Researcher: The target is the medium/long-chain acyl-CoA thioesterase YigI from Burkholderiales.

Target sequence: MTLEHNESLSVKNPYLEWMGMTLKEWSPGYAEMHLPVSKRLGNRTGRVHGGVICTLLDSVSGYSGLYAPPGSPELHSLTLSLTTNFLDSRDGKVLVGKGYVERKGRSVFFTRAEVWVDDDLLVATAVGTFKYIRQR

Starting binder: SMASLKRMLAGQQQALEQMEAVLAELYRMRAEGTDMDPEELQDKIDVQEAAVEMTRGIVERTEARVAQ

Folding the sequences together gives this model.
Amino acid sequence: MTLEHNESLSVKNPYLEWMGMTLKEWSPGYAEMHLPVSKRLGNRTGRVHGGVICTLLDSVSGYSGLYAPPGSPELHSLTLSLTTNFLDSRDGKVLVGKGYVERKGRSVFFTRAEVWVDDDLLVATAVGTFKYIRQR
Amino acid sequence: SMASLKRMLAGQQQALEQMEAVLAELYRMRAEGTDMDPEELQDKIDVQEAAVEMTRGIVERTEARVAQ
């Protein structure tokens, strides 16, 4: 059985699914998501809203620290901070988010993330801090 | 590309400066007093110190890559 399941490729989040976000790679300490550019993500001129880029940065950052092997209990976290820098912009077809765990503590983890247009132009970065939480 | 790497470095440096300013404000709050629970304030300081240290490491690694 591959690590990819229909459920494991789902972001399992109605907001992210509505945006069209898909999880392309998920492994210990790394997450990669793709988000096709669509009309509902753009402003009146067709450019992607900065908030969409922030959502992608937040999503890949959180997922990078939440990997659970198939059959294991799901992990959950709360975003404590996400420090974002917008570096460039360009029209394109897909946003690619890449999230990396930089350090894990007992109850918190620290990340960096990148968003690329068409996987060739870096348009934003973030560093993030997340807290592991328990679900009831 | 080297251009992307230098842009990434510039962004990481700006993030570090902003995070250091937040840490300085937290230290000021502890020193001058605040209505926040002292344990809650200390928890925020501890997390921010770790985040600053981690971000310094990111900056250093990116600087090394730019220098290659």
């Amino acid at each position: 059985m591959t690590l990819e399941h229909n459920e494991s490729l789902s972001v399992k989040n109605p907001y992210l699914e509505w945006m069209g976000m898909t999880l392309k790679e998920w492994s210990p300490g790394y997450a990669e998501m793709h988000l096709p550019v669509s009309k509902r993500l753009g402003n009146r001129t067709g450019r992607v809203h900065g908030g969409v880029i922030c959502t992608l940065l937040d999503s890949v950052s959180g997922y990078s620290g939440l990997y659970a092997p198939p059959g294991s209990p799901e992990l959950h976290s709360l975003t404590l901070s996400l420090t974002t820098n917008f570096l460039d912009s360009r029209d394109g077809k897909v946003l690619v988010g890449k999230g990396y765990v930089e350090r894990k503590g007992r109850s918190v983890f620290f990340t960096r993330a990148e968003v690329w247009v068409d996987d060739d132009l870096l348009v934003a970065t973030a560093v993030g801090t997340f807290k592991y939480i328990r679900q009831r | 590309s080297m251009a992307s790497l230098k842009r990434m470095l510039a962004g990481q440096q700006q993030a570090l400066e902003q995070m250091e300013a937040v840490l300085a404000e937290l230290y000021r709050m502890r020193a001058e007093g605040t209505d926040m629970d002292p344990e809650e304030l200390q928890d925020k300081i501890d997390v921010q110190e770790a985040a600053v240290e981690m971000t310094r490491g990111i900056v250093e690694r990116t600087e090394a890559r730019v220098a290659q």

Modeller: All structures and outcomes here are computed predictions, not measurements.

Researcher: What is the predicted effect of the binder edit R7E on binding?

Modeller: Decline, so the starting design remains the incumbent. R7, in the binder's first helix, forms a salt bridge with target D88 and a hydrogen bond to the backbone of target L87. The mutant cannot be placed reliably, perhaps because glutamate and D88 repel each other.

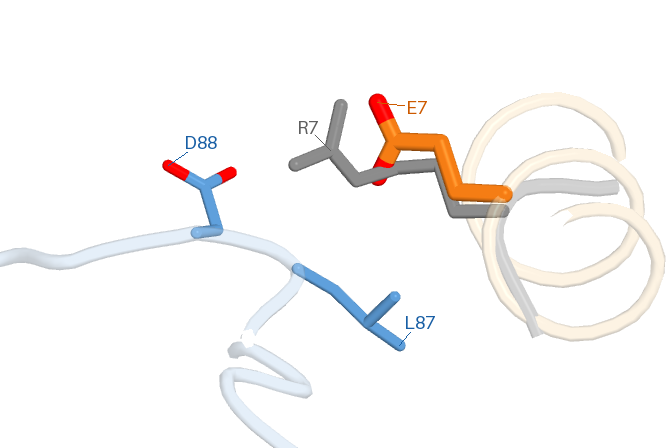
R7E laid onto the earlier design's pose near target L87 and D88, with the old side chain gray, the new one orange and target residues blue. The close-ups each come from a single predicted structure, whose polar contacts are dashed; the discussion ignores those that don't recur across predictions.

Researcher: Is M54V tolerated without loss of predicted affinity?

Modeller: Yes, and predicted affinity even improves greatly, making this the incumbent. In the second helix, M54 rests against target E102 and F110. Valine keeps both contacts and adds target R103, while binder M8 gains contact with target E114. The compact side chain may let the helices settle closer to the target's strands.

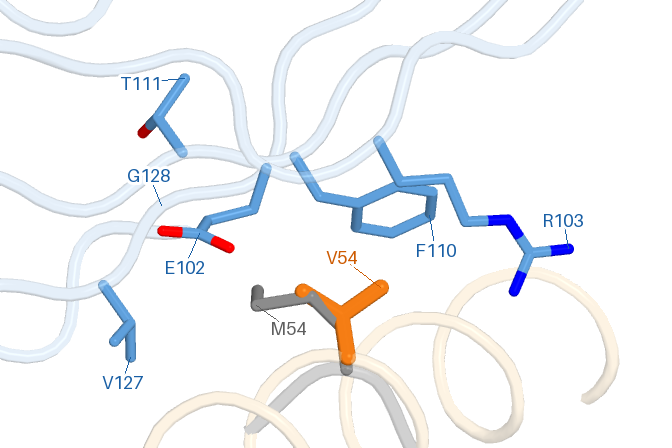
M54V with target E102, R103, F110 and their neighbours.

Researcher: Do Q12R, Q14R, V54I and R61Y together weaken or strengthen the modelled grip?

Modeller: They weaken it sharply in the prediction, and the incumbent stays. Beforehand, Q12 has no steady partner, Q14 grazes target N85, V54 sits against target E102, R103 and F110, and R61 pairs with E102. The mutant has no dependable pose. Crowding at 54 or losing the charge at 61 could contribute, but no edit is isolated.

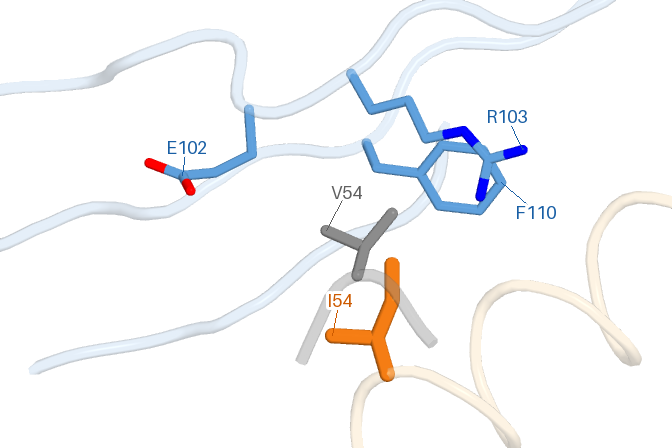
V54I with target E102, R103 and F110.

Researcher: Is it correct that A50V is predicted to outperform the incumbent?

Modeller: No, it is on par and is not kept. Alanine and valine at this second-helix position both lie against target F110, so the extra bulk brings no new partner.

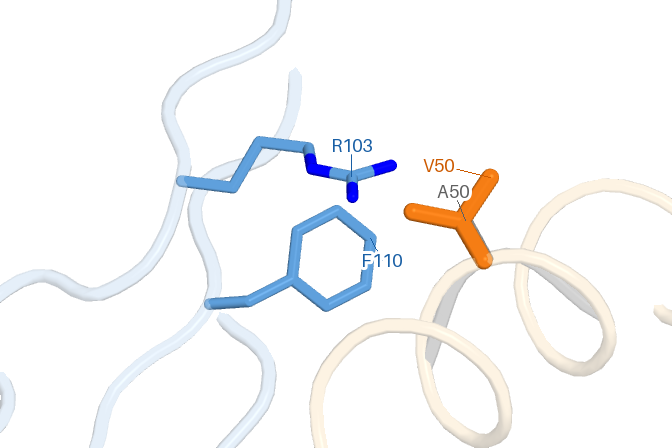
A50V with target R103 and F110.

Researcher: What verdict describes the expected binding consequence of A51E?

Modeller: Decline, so alanine stays. A51, in the second helix, touches target F110. Glutamate keeps that contact and adds hydrogen bonds to target S81 and T129. Those bonds may not repay the cost of stripping water from a charged group beside an aromatic ring.

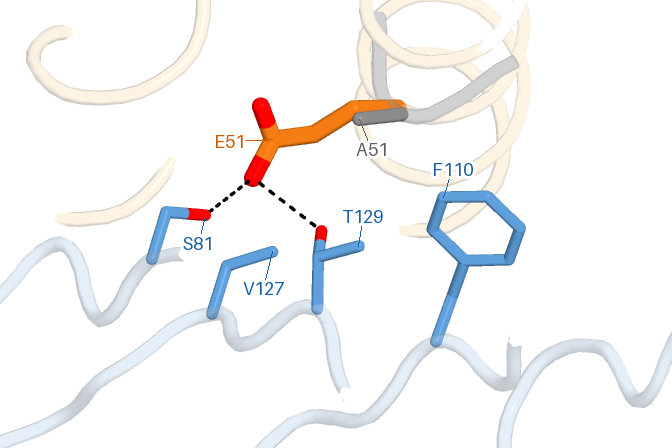
A51E with target S81, F110, V127 and T129.

Researcher: Can the binder take Q12F without losing computed affinity?

Modeller: Yes, computed affinity rises, and this mutant becomes the incumbent. Glutamine at this first-helix position has no lasting contact, whereas phenylalanine packs against target R112, T125 and V127. The ring probably covers a previously unused patch of strand surface, including the nonpolar stretch of the arginine.

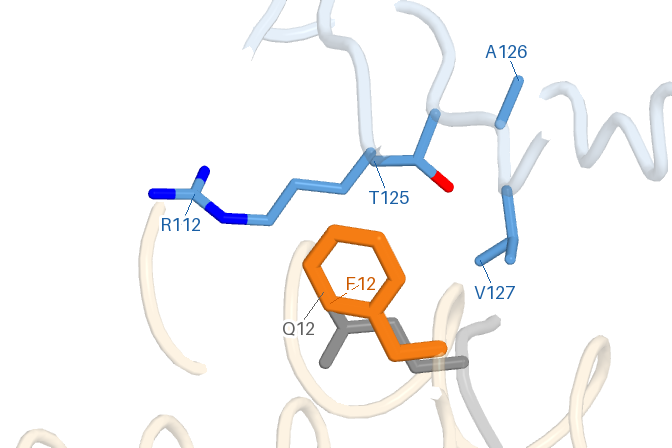
Q12F with target R112, T125, A126 and V127.

Researcher: Does combining G11S, F12L, Q14Y and E53D loosen or tighten the predicted hold?

Modeller: The predicted hold is much looser, and none is kept. L12 only brushes target V127, giving up the ring's packing. Y14 rests on target N85 where Q14 now makes a hydrogen bond, and binder A15 loses target T83. D53 preserves the salt bridge to target R103.

There are gains too. S11 bonds to target N85 and T125 and packs against target L87, all of which glycine hardly reaches, and binder R7 bonds to the backbone of target L122. Lost packing may outweigh these, though the blame cannot be assigned to one edit.

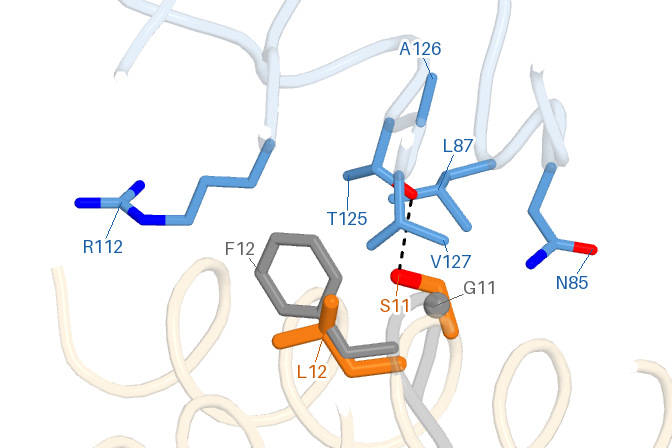
G11S and F12L with target N85, L87, R112, T125 and V127.

Researcher: Would it be accurate to say S4N beats the incumbent in predicted binding?

Modeller: Yes, and it takes over as the incumbent. S4, near the start of the first helix, touches target W116. Asparagine packs against target W116 and L122 and hydrogen-bonds to the backbone of target D120 and L122. Its longer amide seems to reach groups that serine cannot. Elsewhere, binder R7 gains packing with target L87 and D88, while binder R61 comes near the like-charged target R112.

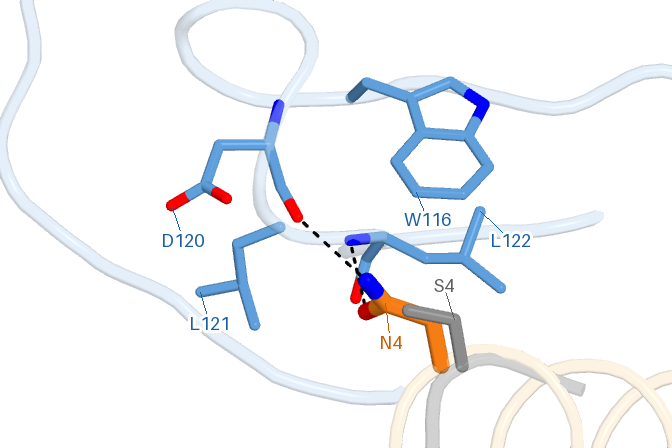
S4N with target W116, D120, L121 and L122.

Researcher: Sum up the modelled effect of N4I on binding.

Modeller: A steep decline, so N4 stays. Isoleucine retains target W116 but loses the packing with target L122 and both backbone bonds, which its hydrocarbon side chain cannot make. Binder M8 also shifts from target E114 to W116. Nonpolar bulk appears a poor substitute for the amide.

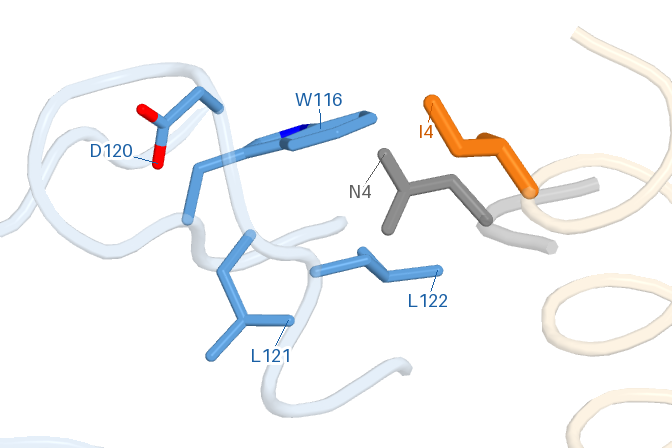
N4I with target W116, D120, L121 and L122.

Researcher: Are R7M, Q18R, M19I and R61K jointly tolerated, with no drop in expected affinity?

Modeller: Yes, expected affinity improves, and all four enter the incumbent. In the first helix, R18 keeps glutamine's contact with target T83 and adds hydrogen bonds to target N85 and the backbone of target T84. M7 stays against target L87 but gives up the salt bridge with target D88. I19 covers target T83 and V127, as methionine does.

In the second helix, K61 still pairs with target E102 and is no longer close to target R112, although binder R65 now approaches that positive charge. R18's bonds are a plausible source of the gain, but the credit belongs to the set.

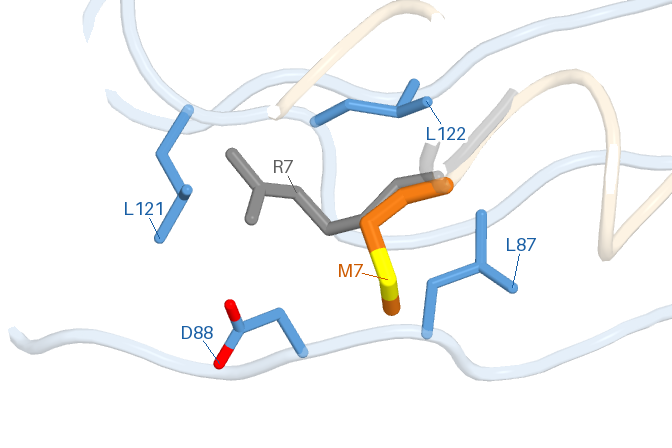
R7M with target L87, D88, L121 and L122.

Researcher: Does I19V strengthen or weaken the computed grip?

Modeller: Neither, it is essentially unchanged, and the incumbent keeps I19. The shorter valine only skims target T83 and V127, where isoleucine packs against them. Close packing at this spot apparently contributes little.

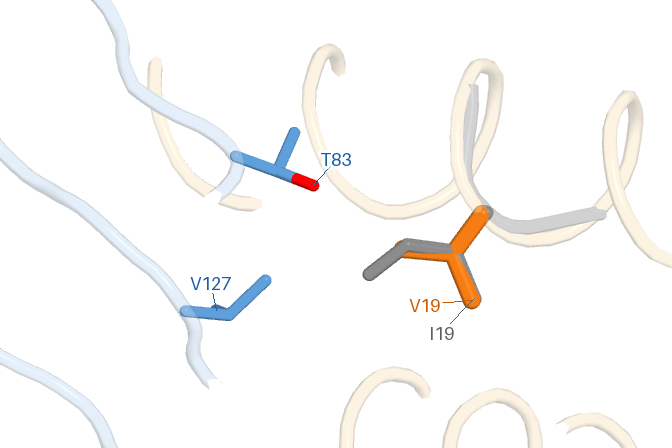
I19V with target T83 and V127.

Researcher: Is it true that E53Q is expected to bind better than the incumbent?

Modeller: No, they come out about level, so E53 stays. Its salt bridge with target R103 becomes a hydrogen bond from glutamine, suggesting that a neutral polar partner serves about as well.

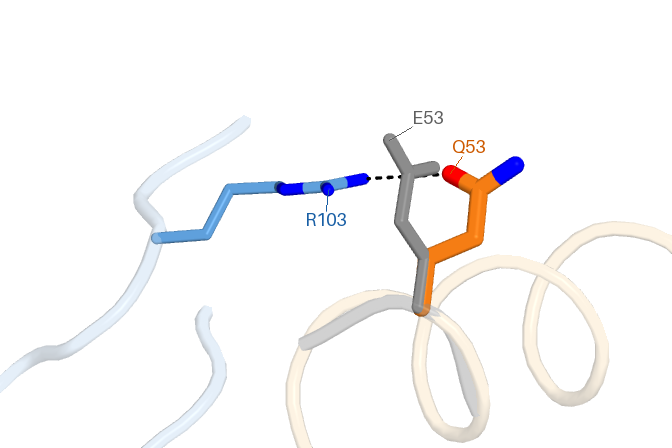
E53Q with target R103.

Researcher: What change in binding is predicted for M7K, F12Y, A50E and K61R together?

Modeller: None, and the incumbent stands. K7 keeps target L87, forms a salt bridge with target D88, and adds packing and a backbone bond at target L122. Y12 retains the ring's contacts while bonding to target E114 and the backbone of target A113. E50 keeps target F110 and pairs with target R103, and R61 pairs with target E102 as lysine does. Binder M8 and E53 also gain packing. These added contacts do not explain the level result.

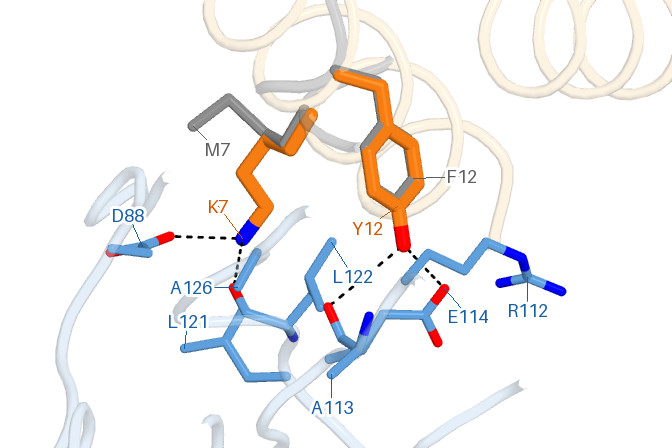
F12Y and M7K with target D88, R112, A113, E114 and L122.

Researcher: Is N4D accepted at no cost to predicted affinity?

Modeller: No, predicted affinity falls, and asparagine stays. Aspartate touches target W116 but loses the packing with target L122 and the backbone bonds to target D120 and L122. Although similar in shape, it lacks the amide's hydrogen-bond donor, and its charge may be unwelcome near D120.

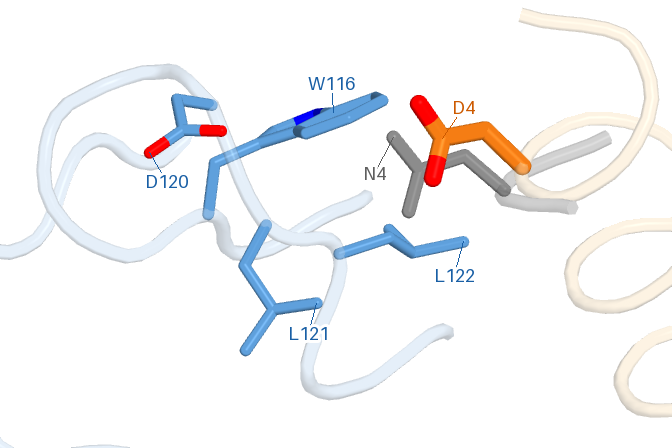
N4D with target W116, D120, L121 and L122.

Researcher: Is the modelled grip stronger or weaker with F12N, R18H, T55L and I58R?

Modeller: Far weaker in the prediction, so all four are dropped. In the incumbent, F12 covers target R112, T125 and V127, and R18 engages target T83, T84 and N85. On the second helix, T55 grazes target V127 and I58 lies against target E102 and R112. The mutant's placement is too uncertain to give contacts. Removing the ring or putting arginine beside R112 could hurt, but the effects cannot be separated.

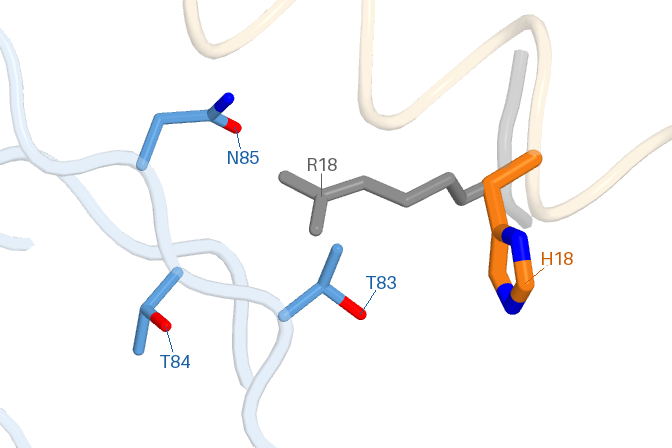
R18H laid onto the earlier design's pose, with target T83, T84 and N85.

Researcher: Is it fair to say A50L surpasses the incumbent in computed binding?

Modeller: No, it performs about equally, and alanine stays. Leucine rests on target F110 just as alanine and valine do, so this position seems to accept larger nonpolar side chains without rewarding them.

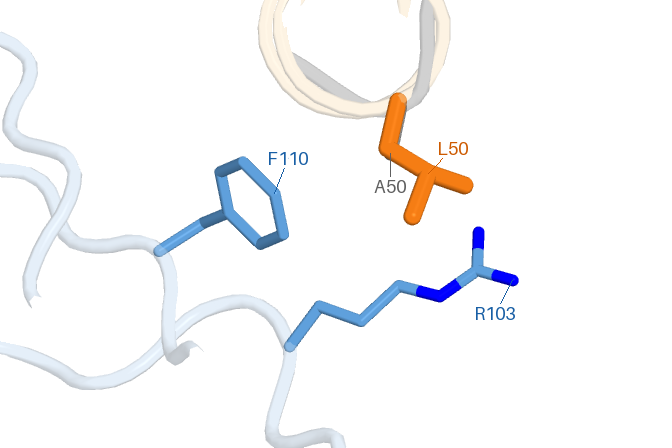
A50L with target R103 and F110.

Researcher: Which design is best overall?

Modeller: The incumbent carrying S4N, R7M, Q12F, Q18R, M19I, M54V and R61K. It is predicted to bind far better than the start, with a confidently modelled interface.

Final binder: SMANLKMMLAGFQQALERIEAVLAELYRMRAEGTDMDPEELQDKIDVQEAAVEVTRGIVEKTEARVAQ

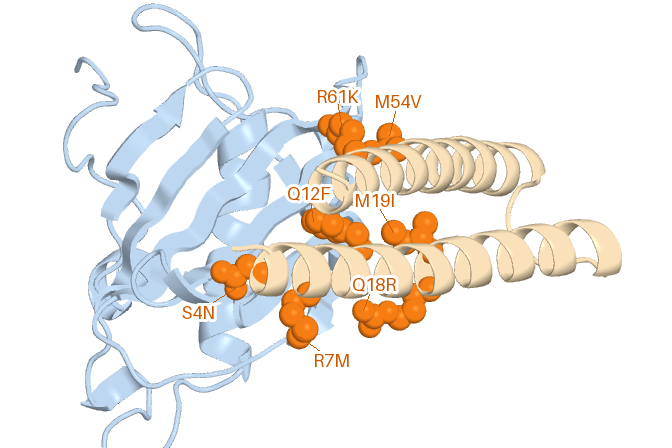
The whole final complex, with the target pale blue, the binder pale orange and side chains that differ from the start as orange spheres.

Researcher: What does this target want from a binder?

Modeller: The predictions favor two helices laying well-fitted nonpolar side chains across the target's strands, supported by specific hydrogen bonds. The clearest evidence comes from single edits: a compact valine at binder position 54 against target E102, R103 and F110; an aromatic ring at 12 over target R112, T125 and V127; and asparagine at 4, bonding to the backbone of target D120 and L122.

Arginine at binder position 18 along target T83 to N85, methionine at 7 on target L87 and a positive charge at 61 beside target E102 also fit, though their support comes from combined edits. There is latitude at binder position 19 for isoleucine or valine, at 50 for alanine, valine or leucine, and at 53 for glutamate or glutamine.

The predictions argue against acidic side chains at binder positions 4, 7 and 51, and against isoleucine at 4. Both mutants that remove the ring at 12 fare very poorly, albeit alongside other edits. Extra hydrogen bonds and salt bridges do not by themselves ensure better predicted binding, so each needs weighing against the packing it displaces and the charge it may bury.